Charged and oily groups lie side by side at this site on a cysteine hydrolase family protein from Microbacteriaceae. A binder must cover the nonpolar surface without stripping water from glutamates and leaving them unpartnered. Every structure and outcome here is computed, not measured in an assay.

The target: MSIEDEISGSHSFYAALPSLVGRRIAVVTIDLHRGHLDPAVATMPLSVTAAAQVTRSNISLLRSARARQLPVIHVMTSYHAVEEISSNPWWKNIAGTDATRANVLRHQLPGSPGLEIMPGVIDHDYDVLVSSKKRYDSFMATELDHVLRSRNIDTLLLTGVNTNSCVLATAIAANARDYSVIVLEDCVDTMDRTLHEPALNIIQKAFGWVATSKEIMAAL

The starting nanobody: QVQLVESGGGLVQAGGSLRLSCAASGSSLSRYNVGWYRQAPGKQREVVATSDTDGRTKYADSVKGRFTISRDNDKNTVDLQMNNLKPEDTADYYCRAWRKLFEEISSDYWGQGTQVTVSS

The two are predicted to dock like this:
């Protein structure tokens, strides 16, 4: 039995995307802002190590994407006032009950240093910023769909945080809008680390594909 | 990048048992097909056992019923339980993790190997 003959079954999670040739591809990043990723100011922080690693991975990816002239769109949560947070029954009840969410009622309010995208991530001359996200799903009540469709984008390289919430919700919403969705596993992370792998499994079973940035860039 | 490190090899008497373990770092093995391969001196590397991403297992005829491949996704390991060992099982044993994207192998990682010697 040869090495190649042992490639398992017809059920590979990664076999369904036949080619990137001819696709209209954009990178969509989610919440790569100081409110999650800067330990000095974060109101809903990832671990220091995860924040540093996911930031570096995204900086490297985005340099490669821009060099290939792929559109880069950053999606960011921001609120006009605390009522936009506390009007959600779940958020109202979770506030202060978990150390990682102790500051949720101060997250991404006007004047917060968390509203800045992490240093080195955004190119203000090239990238587009969609700063109107309120509830996980980057499409709901934002201009994201318009930005993508006006550029004839059909395929999303999805990155950012948190894997199991905003990233997952956005992957579901993008699939429901008939985008091809590829989540870059080395460019996503979460404050809820035990849910990182389950979220990627949910995505690859029903909503899109999971790949490394290296695998995707090699195929462009 | 995935890095794979094998352990558990050694010298064992015919009829004995060994458990090989492969620890992965850099990515979760749950997204990869995994397998154990072996190479005896002067011979081609051959498949011993594989486990796909859905948990389906396959075994070489020469080891079926004696060897068992298993995954532990929480520890990010893949193990090979080897029972009723025979001198012909003597080889370097290698762990592999691989996957396909776009109908081609997109990632293919190998460990450095661990030696198993079965004396008669």
């Amino acid at each position: 039995m040869s090495i190649e003959d042992e490639i398992s079954g017809s059920h590979s999670f990664y076999a369904a995307l036949p080619s990137l040739v001819g696709r209209r591809i954009a990178v969509v990043t989610i919440d790569l802002h100081r409110g999650h990723l800067d330990p000095a100011v974060a109101t809903m922080p990832l671990s220091v190590t995860a924040a540093a690693q996911v930031t570096r991975s995204n900086i490297s990816l985005l340099r490669s994407a821009r060099a290939r002239q792929l559109p880069v769109i950053h999606v960011m949560t921001s609120y006009h006032a605390v009522e936009e947070i506390s009007s959600n029954p779940w958020w109202k009840n979770i506030a202060g009950t978990d150390a990682t969410r102790a500051n949720v009622l101060r997250h991404q309010l006007p004047g917060s240093p968390g509203l800045e995208i992490m240093p080195g991530v955004i190119d203000h001359d090239y990238d587009v910023l969609v700063s109107s996200k309120k509830r996980y799903d980057s499409f709901m009540a934002t201009e994201l769909d318009h930005v993508l469709r006006s550029r004839n984008i059909d395929t999303l390289l999805l990155t950012g945080v948190n894997t199991n919430s905003c990233v997952l919700a956005t992957a579901i919403a993008a699939n429901a809008r008939d985008y091809s969705v590829i989540v870059l596993e080395d460019c996503v992370d979460t404050m809820d680390r035990t849910l990182h792998e389950p979220a990627l499994n949910i995505i690859q079973k029903a909503f899109g594909w999971v790949a490394t940035s290296k695998e995707i860039m090699a195929a462009l | 990048q995935v890095q794979l490190v094998e352990s558990g090899g050694g010298l064992v008497q015919a009829g004995g048992s060994l458990r090989l373990s492969c620890a992965a770092s850099g990515s979760s093995l749950s997204r990869y097909n995994v397998g154990w391969y072996r190479q005896a001196p002067g011979k081609q590397r051959e498949v011993v056992a594989t486990s796909d991403t859905d948990g389906r297992t396959k075994y070489a005829d020469s080891v079926k019923g004696r060897f068992t491949i298993s995954r532990d996704n929480d520890k990010n390991t893949v193990d090979l339980q080897m029972n009723n060992l025979k001198p012909e099982d003597t080889a370097d044993y290698y762990c592999r993790a691989w996957r396909k994207l776009f109908e081609e192998i997109s990632s293919d990682y190998w460990g450095q190997g661990t030696q198993v010697t079965v004396s008669s």

Numbering runs sequentially along each chain, not by an antibody scheme. All mutations are in the binder, which initially meets the site mainly through its CDR1 and CDR3 loops.

## Position 31

Can Arg31Thr be ordered without fear of losing binding? No, predicted binding drops sharply. In CDR1, Arg31 forms salt bridges with the target's Glu185 and Glu197 and rests against its Val210. Threonine is short and neutral, so it probably cannot span these acids, and no reliable binding arrangement emerges. The starting design stays.

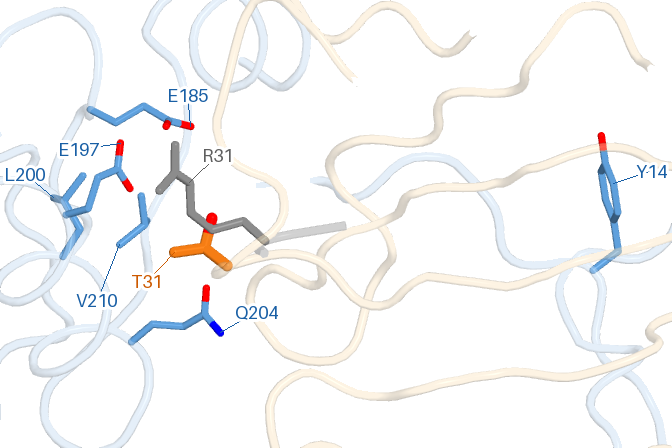
Arg31Thr near the target's Glu185, Glu197 and Val210, with the old side chain gray, the new one orange and target residues blue. Throughout, dashed lines are the polar contacts of just the one model drawn; the text goes by what most predictions agree on, which may be fewer bonds.

## Position 102

Does predicted binding go up, down or stay flat after Phe102Leu? Up. In CDR3, Phe102 lies against the target's Leu17, Leu20, Ile216 and Ala219. The binder shifts, and Leu102 meets Pro18, Leu20 and Trp209 instead.

The binder's Arg99 gains a hydrogen bond to the backbone of the target's Val210, and its Glu103 pairs backbone to backbone with the target's Pro18, although its Ser106 lets go of Glu215. The benefit may come from this reseating more than from leucine itself. Phe102Leu is carried forward.

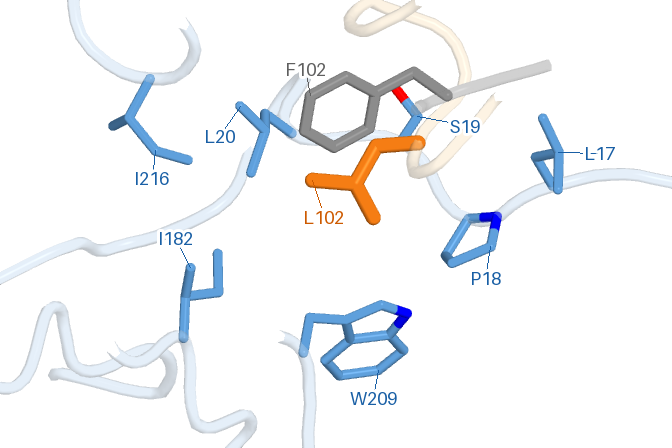
Phe102Leu with the target's Pro18, Leu20, Trp209 and Ile216.

## Positions 28 and 96

Does Ser28Ala with Arg96Leu bring stronger predicted binding than the best design so far? No, it weakens. Residue 28 in CDR1 only grazes the target either way. In CDR3, Arg96 forms a salt bridge with the target's Glu4, whereas Leu96 merely brushes Ile3 and Ile7. The lost charge pair is a plausible cause, though neither mutation is tested alone. Both are dropped.

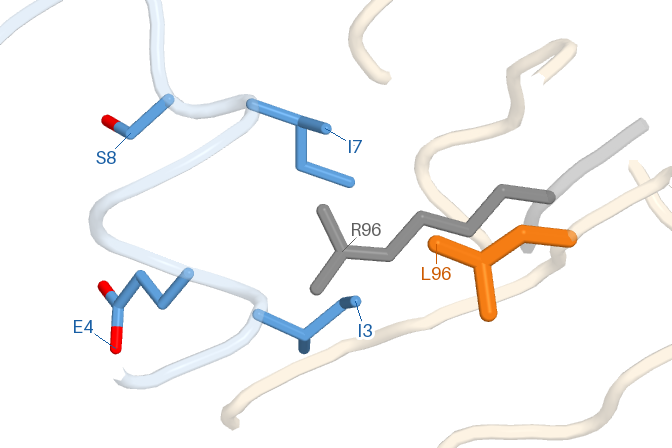
Arg96Leu beside the target's Ile3, Glu4 and Ile7.

## Position 31 alongside Leu102

Consider Arg31Thr again, now in the Leu102 design. Does it raise, lower or preserve predicted binding? It lowers it greatly, leaving no dependable placement. In the shifted binder, Arg31 still bridges the target's Glu185 and Glu197 and leans on Gln204 and Val210. Its charge and reach appear to matter in both arrangements, and it stays.

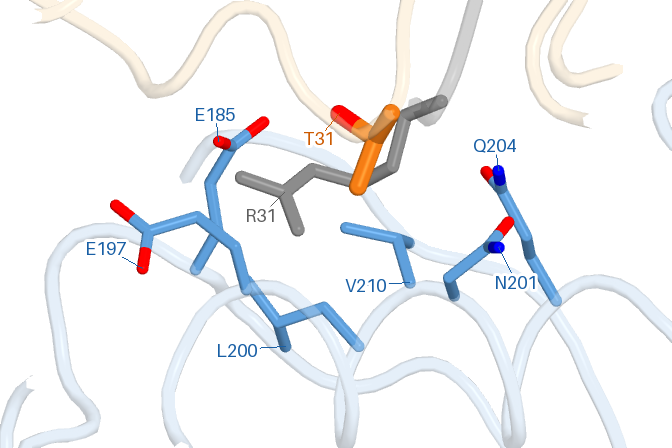
Arg31Thr among the target's Glu185, Glu197, Gln204 and Val210.

## Positions 31, 54 and 102

Does the Arg31Asn, Asp54Glu, Leu102Val variant show enhanced predicted affinity? No, it is greatly diminished, and the complex cannot be placed with confidence. Asparagine removes the charge facing the target's Glu185 and Glu197. Glutamate lengthens the CDR2 side chain paired with the target's Lys205, and valine shortens the one reaching its Trp209. Losing Arg31 could suffice, but the effects cannot be separated. None is kept.

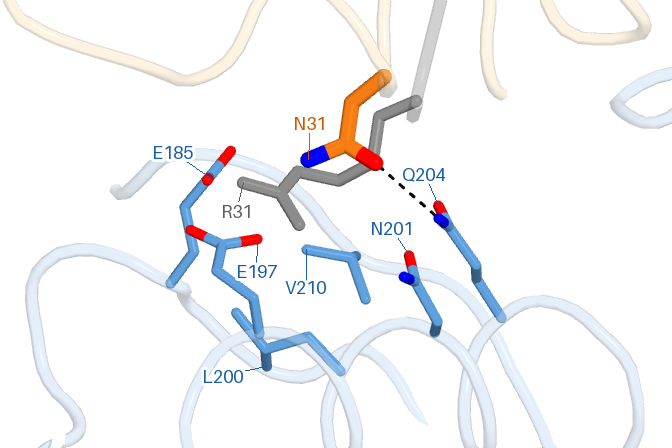
Arg31Asn near the target's Glu185, Glu197 and Gln204.

## Positions 52, 54 and 103

Can Asp52Pro, Asp54Glu and Glu103Asn be ordered together without risking binding? No, binding is expected to fall steeply, with no credible complex. Asp52 has no consistent target partner, but proline could distort CDR2, where Asp54 pairs with the target's Lys205. Glu103 touches the target's Leu17 and Ser19 and bonds to Pro18 through its backbone, as asparagine also could. The contacts identify no single cause, and the variant is discarded.

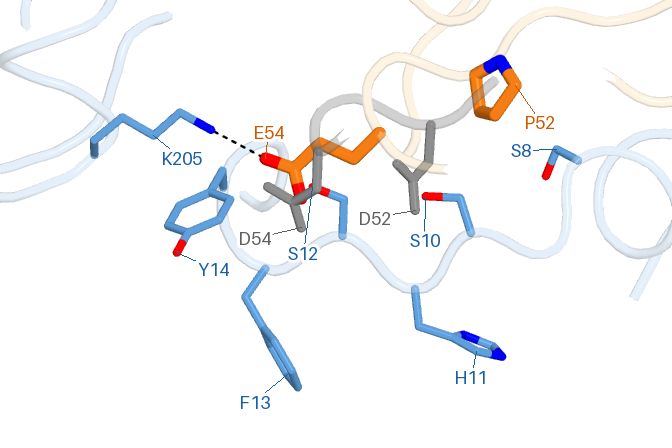
Asp54Glu and Asp52Pro with the target's His11, Tyr14 and Lys205.

## Positions 50 and 100

After Thr50Met and Lys100Val, is predicted binding up, down or flat? Far down, with no trustworthy arrangement. Thr50 in CDR2 sits against the target's Ile7, and Lys100 in CDR3 against its Leu17. Methionine may crowd the first contact, or valine may fall short of the second, since lysine's long carbon chain can itself serve for packing. Neither is adopted.

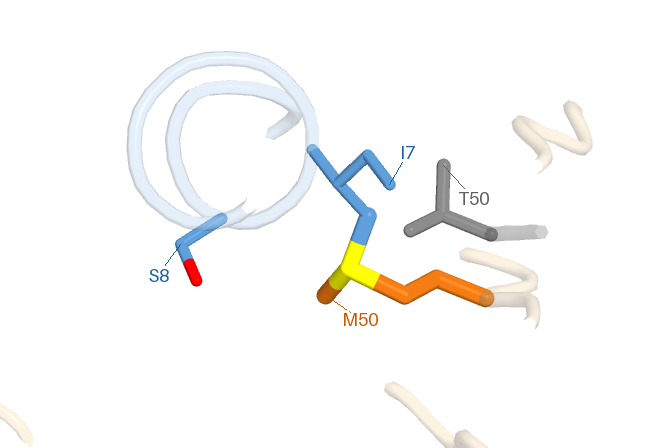
Thr50Met beside the target's Ile7 and Ser8.

## Positions 31 and 101

Does Arg31Ile with Leu101Ser strengthen predicted binding? No, it weakens drastically, and the binder finds no convincing seat. Isoleucine offers no charge to the target's Glu185 and Glu197, while serine gives up the nonpolar bulk that Leu101 in CDR3 lays on its Trp209 and Ala211. Either mismatch could contribute, and both mutations are left behind.

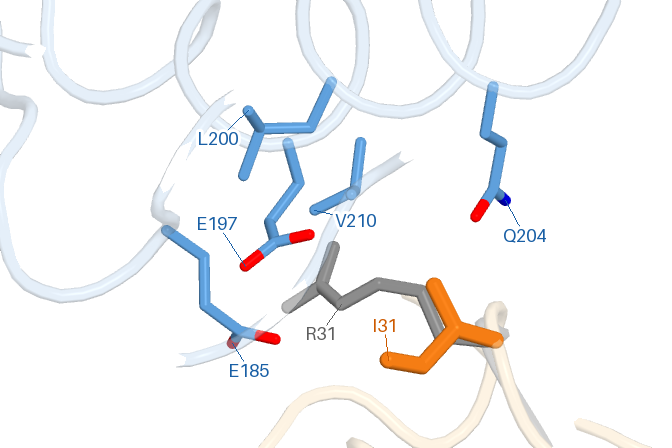
Arg31Ile near the target's Glu185 and Glu197, with the variant laid onto the earlier design's pose.

## Positions 101, 102 and 103

Consider Leu101Val, Leu102Phe and Glu103Val. Do they raise, lower or preserve predicted binding? They raise it. Val101 keeps contact with the target's Trp209 but not Ala211. Phe102 retains leucine's partners, Pro18, Leu20 and Trp209, and adds Ser19 and Ile182. Val103 preserves the backbone bond to the target's Pro18, while the binder's Arg99 loses its bond to Val210.

Phenylalanine thus returns to different surroundings, where its broad ring may cover the nonpolar patch more fully. The credit belongs to the set, and all three are carried forward.

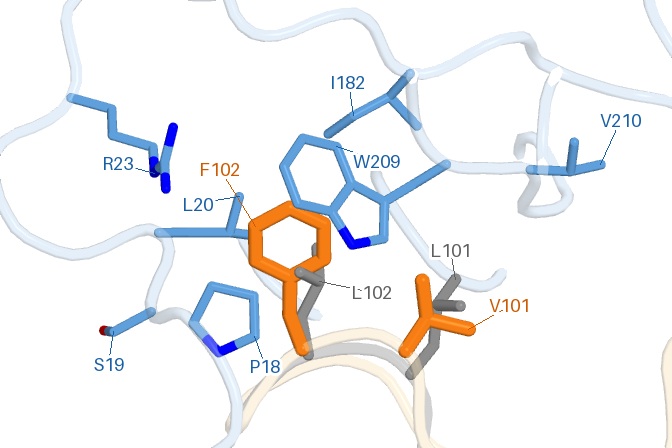
Leu102Phe and Leu101Val against the target's Pro18, Leu20, Ile182 and Trp209.

## The ring at 102

Does the Phe102Tyr variant show enhanced predicted affinity over the best design so far? No, it is severely diminished, with no reliable complex. Tyrosine adds only a hydroxyl to the ring lodged among the target's Pro18, Leu20, Ile182 and Trp209. That group probably lacks room or a hydrogen-bonding partner there. Phe102 stays.

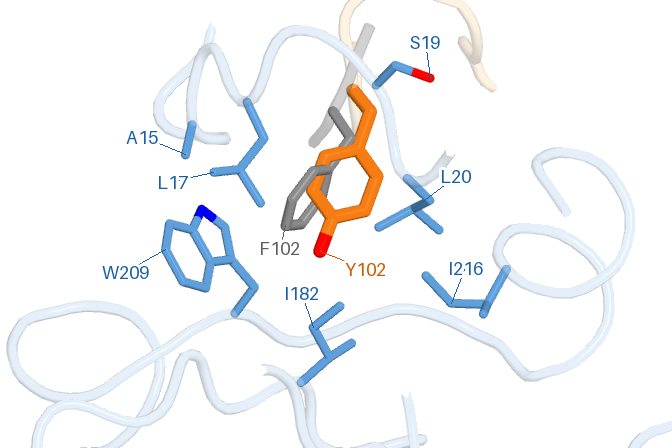
Phe102Tyr amid the target's Leu20, Ile182 and Trp209.

## Positions 27 and 99

Can Ser27Asn with Arg99Ile be ordered without concern for binding? No, a large loss is predicted, and the binder's position becomes uncertain. Ser27 in CDR1 hydrogen-bonds to the target's Glu185, a role asparagine could fill. Arg99 in CDR3 forms salt bridges with the target's Glu185 and Glu215, which isoleucine cannot. That makes Arg99Ile the likelier cause, and the pair is set aside.

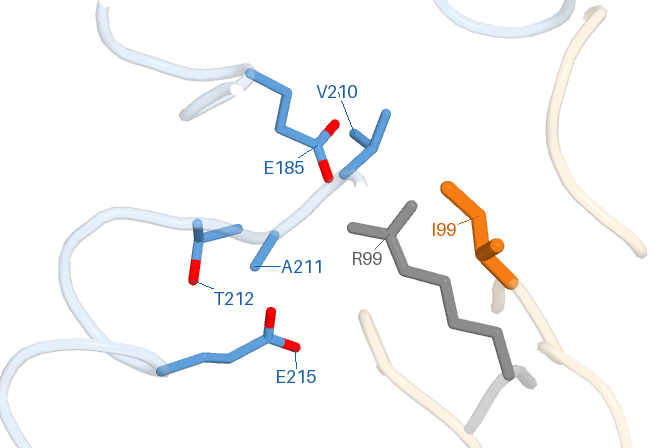
Arg99Ile near the target's Glu185 and Glu215.

## Positions 54 and 105

Up, down or flat: where does predicted binding go after Asp54Ser and Ile105Tyr? Down, by a wide margin. Serine forfeits the salt bridge to the target's Lys205. Ile105 in CDR3 nestles against the target's Leu20, Glu215 and Ile216, whereas Tyr105 only skims Glu215 and Ala218. The binder moves, and its Phe102 loses the target's Pro18 and Ser19. The bulky tyrosine may be unseating the loop, though it is not tested alone. Neither mutation is retained.

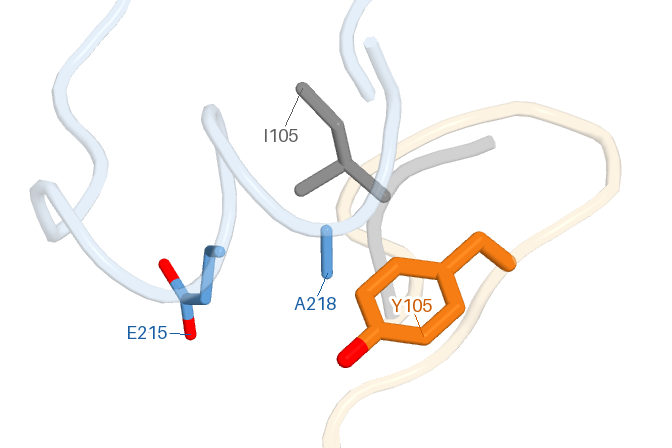
Ile105Tyr near the target's Glu215 and Ala218, with the old binder laid onto the new pose.

## Positions 28, 100 and 103

Do Ser28Thr, Lys100Leu and Val103Glu bring stronger predicted binding? No, it becomes much weaker, without a dependable arrangement. Ser28 hardly reaches the target, Lys100 lies along the target's Tyr14 and Leu17, and Val103 touches its Leu17 and Ser19. Glutamate served at 103 earlier, so suspicion falls on replacing Lys100, though this remains an inference. All three are dropped.

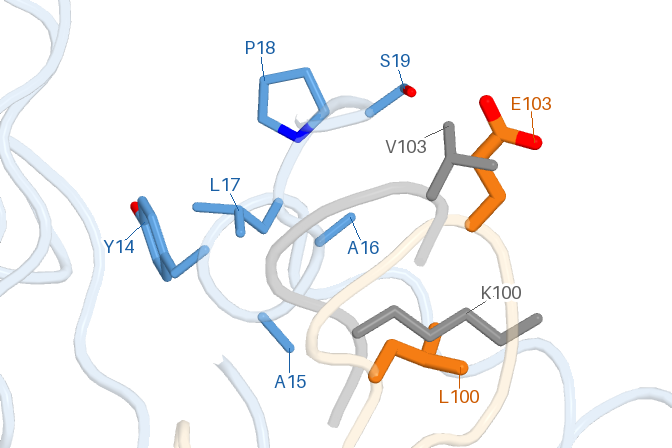
Lys100Leu and Val103Glu beside the target's Tyr14, Leu17, Pro18 and Ser19.

## Positions 31 and 102

Consider Arg31Gly with Phe102Asn. Is predicted binding raised, lowered or preserved? It is lowered dramatically, and no convincing complex forms. Glycine leaves no side chain for the target's Glu185 and Glu197, and asparagine puts a small polar amide where the ring covered its Leu20, Ile182 and Trp209. Two apparent anchors go at once, and the variant is discarded.

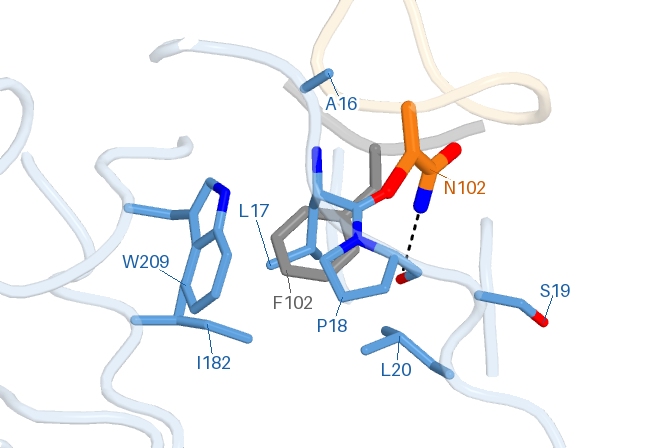
Phe102Asn among the target's Pro18, Leu20, Ile182 and Trp209.

## Positions 28, 96 and 105

Does the Ser28Tyr, Arg96Leu, Ile105Leu variant show enhanced predicted affinity? No, it is much diminished. Where serine made little contact, Tyr28 hydrogen-bonds to the target's Arg193 and meets His196 and Glu197. Residue 96 is marginal before and after. Leu105 keeps the target's Glu215 and Ile216 but loses Leu20, and the binder shifts. These contacts do not explain so large a fall, and none of the mutations is kept.

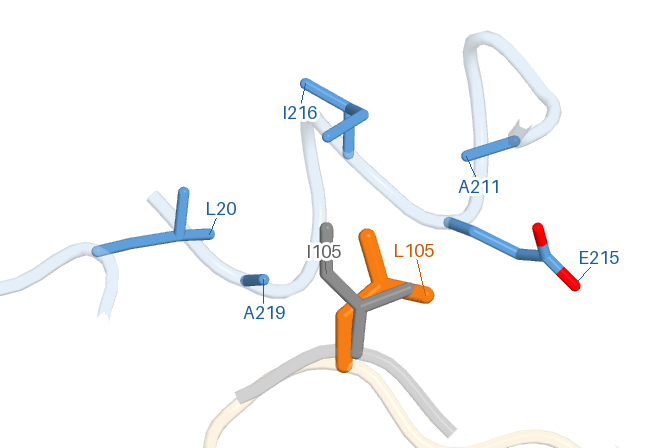
Ile105Leu with the target's Leu20, Glu215 and Ile216.

## Positions 27 and 105

Can Ser27Asn with Ile105Thr be ordered without risking binding? Yes, binding is predicted to improve. Asn27 keeps the hydrogen bond to the target's Glu185 and also rests against it. Thr105 retains only Glu215 among isoleucine's partners, and a small polar group may suit that acidic neighbor.

Meanwhile, the binder's Phe102 picks up the target's Ile216 and its Arg31 reaches Leu200, although its Asp54 loses the Lys205 salt bridge. Neither mutation earns separate credit, and both are carried forward.

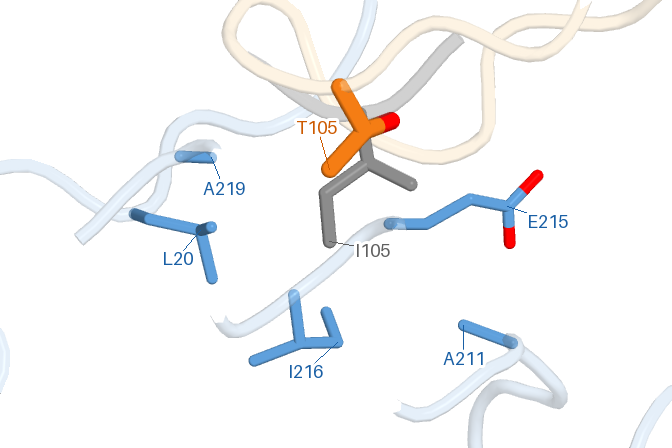
Ile105Thr with the target's Leu20, Glu215 and Ile216.

This variant is the overall best: QVQLVESGGGLVQAGGSLRLSCAASGNSLSRYNVGWYRQAPGKQREVVATSDTDGRTKYADSVKGRFTISRDNDKNTVDLQMNNLKPEDTADYYCRAWRKVFVETSSDYWGQGTQVTVSS

It differs from the start by Ser27Asn, Leu101Val, Glu103Val and Ile105Thr. Its predicted binding is far better, though confidence in the modelled interface is only moderate.

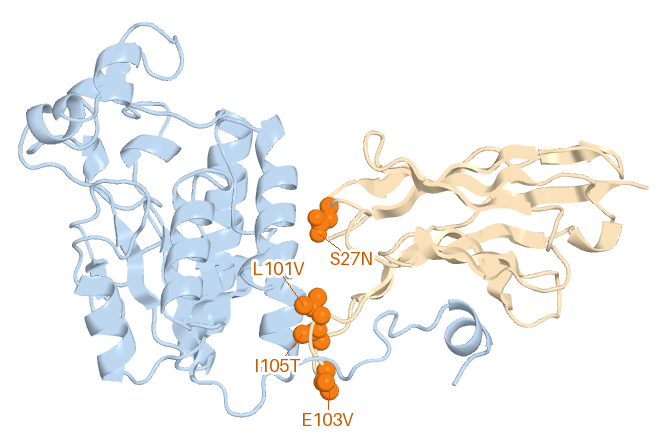
The whole final complex, with the target pale blue, the binder pale orange and side chains that differ from the start as orange spheres.

For this target, the predictions favor long, positive side chains facing Glu185, Glu197 and Glu215. The binder's Arg31 has the clearest support, while the case for Arg99 rests on a paired mutation. Neutral polar residues at binder positions 27, 105 and 107 complete the contacts with these acids.

They also favor a nonpolar side chain at 102, phenylalanine in the best design, against the target's Pro18, Leu20, Ile182, Trp209 and Ile216. Valines flank it, with 101 on the target's Trp209 and 103 bonding through its backbone to Pro18. The binder's Lys100 lies along the target's Leu17, and its Glu104 hydrogen-bonds to Ser19 and the Leu20 backbone.

The predictions argue against removing Arg31 or placing a polar group at 102. Less certainly, since these changes come only in combinations, they discourage replacing Arg99 or Lys100 and putting a bulky ring at 105.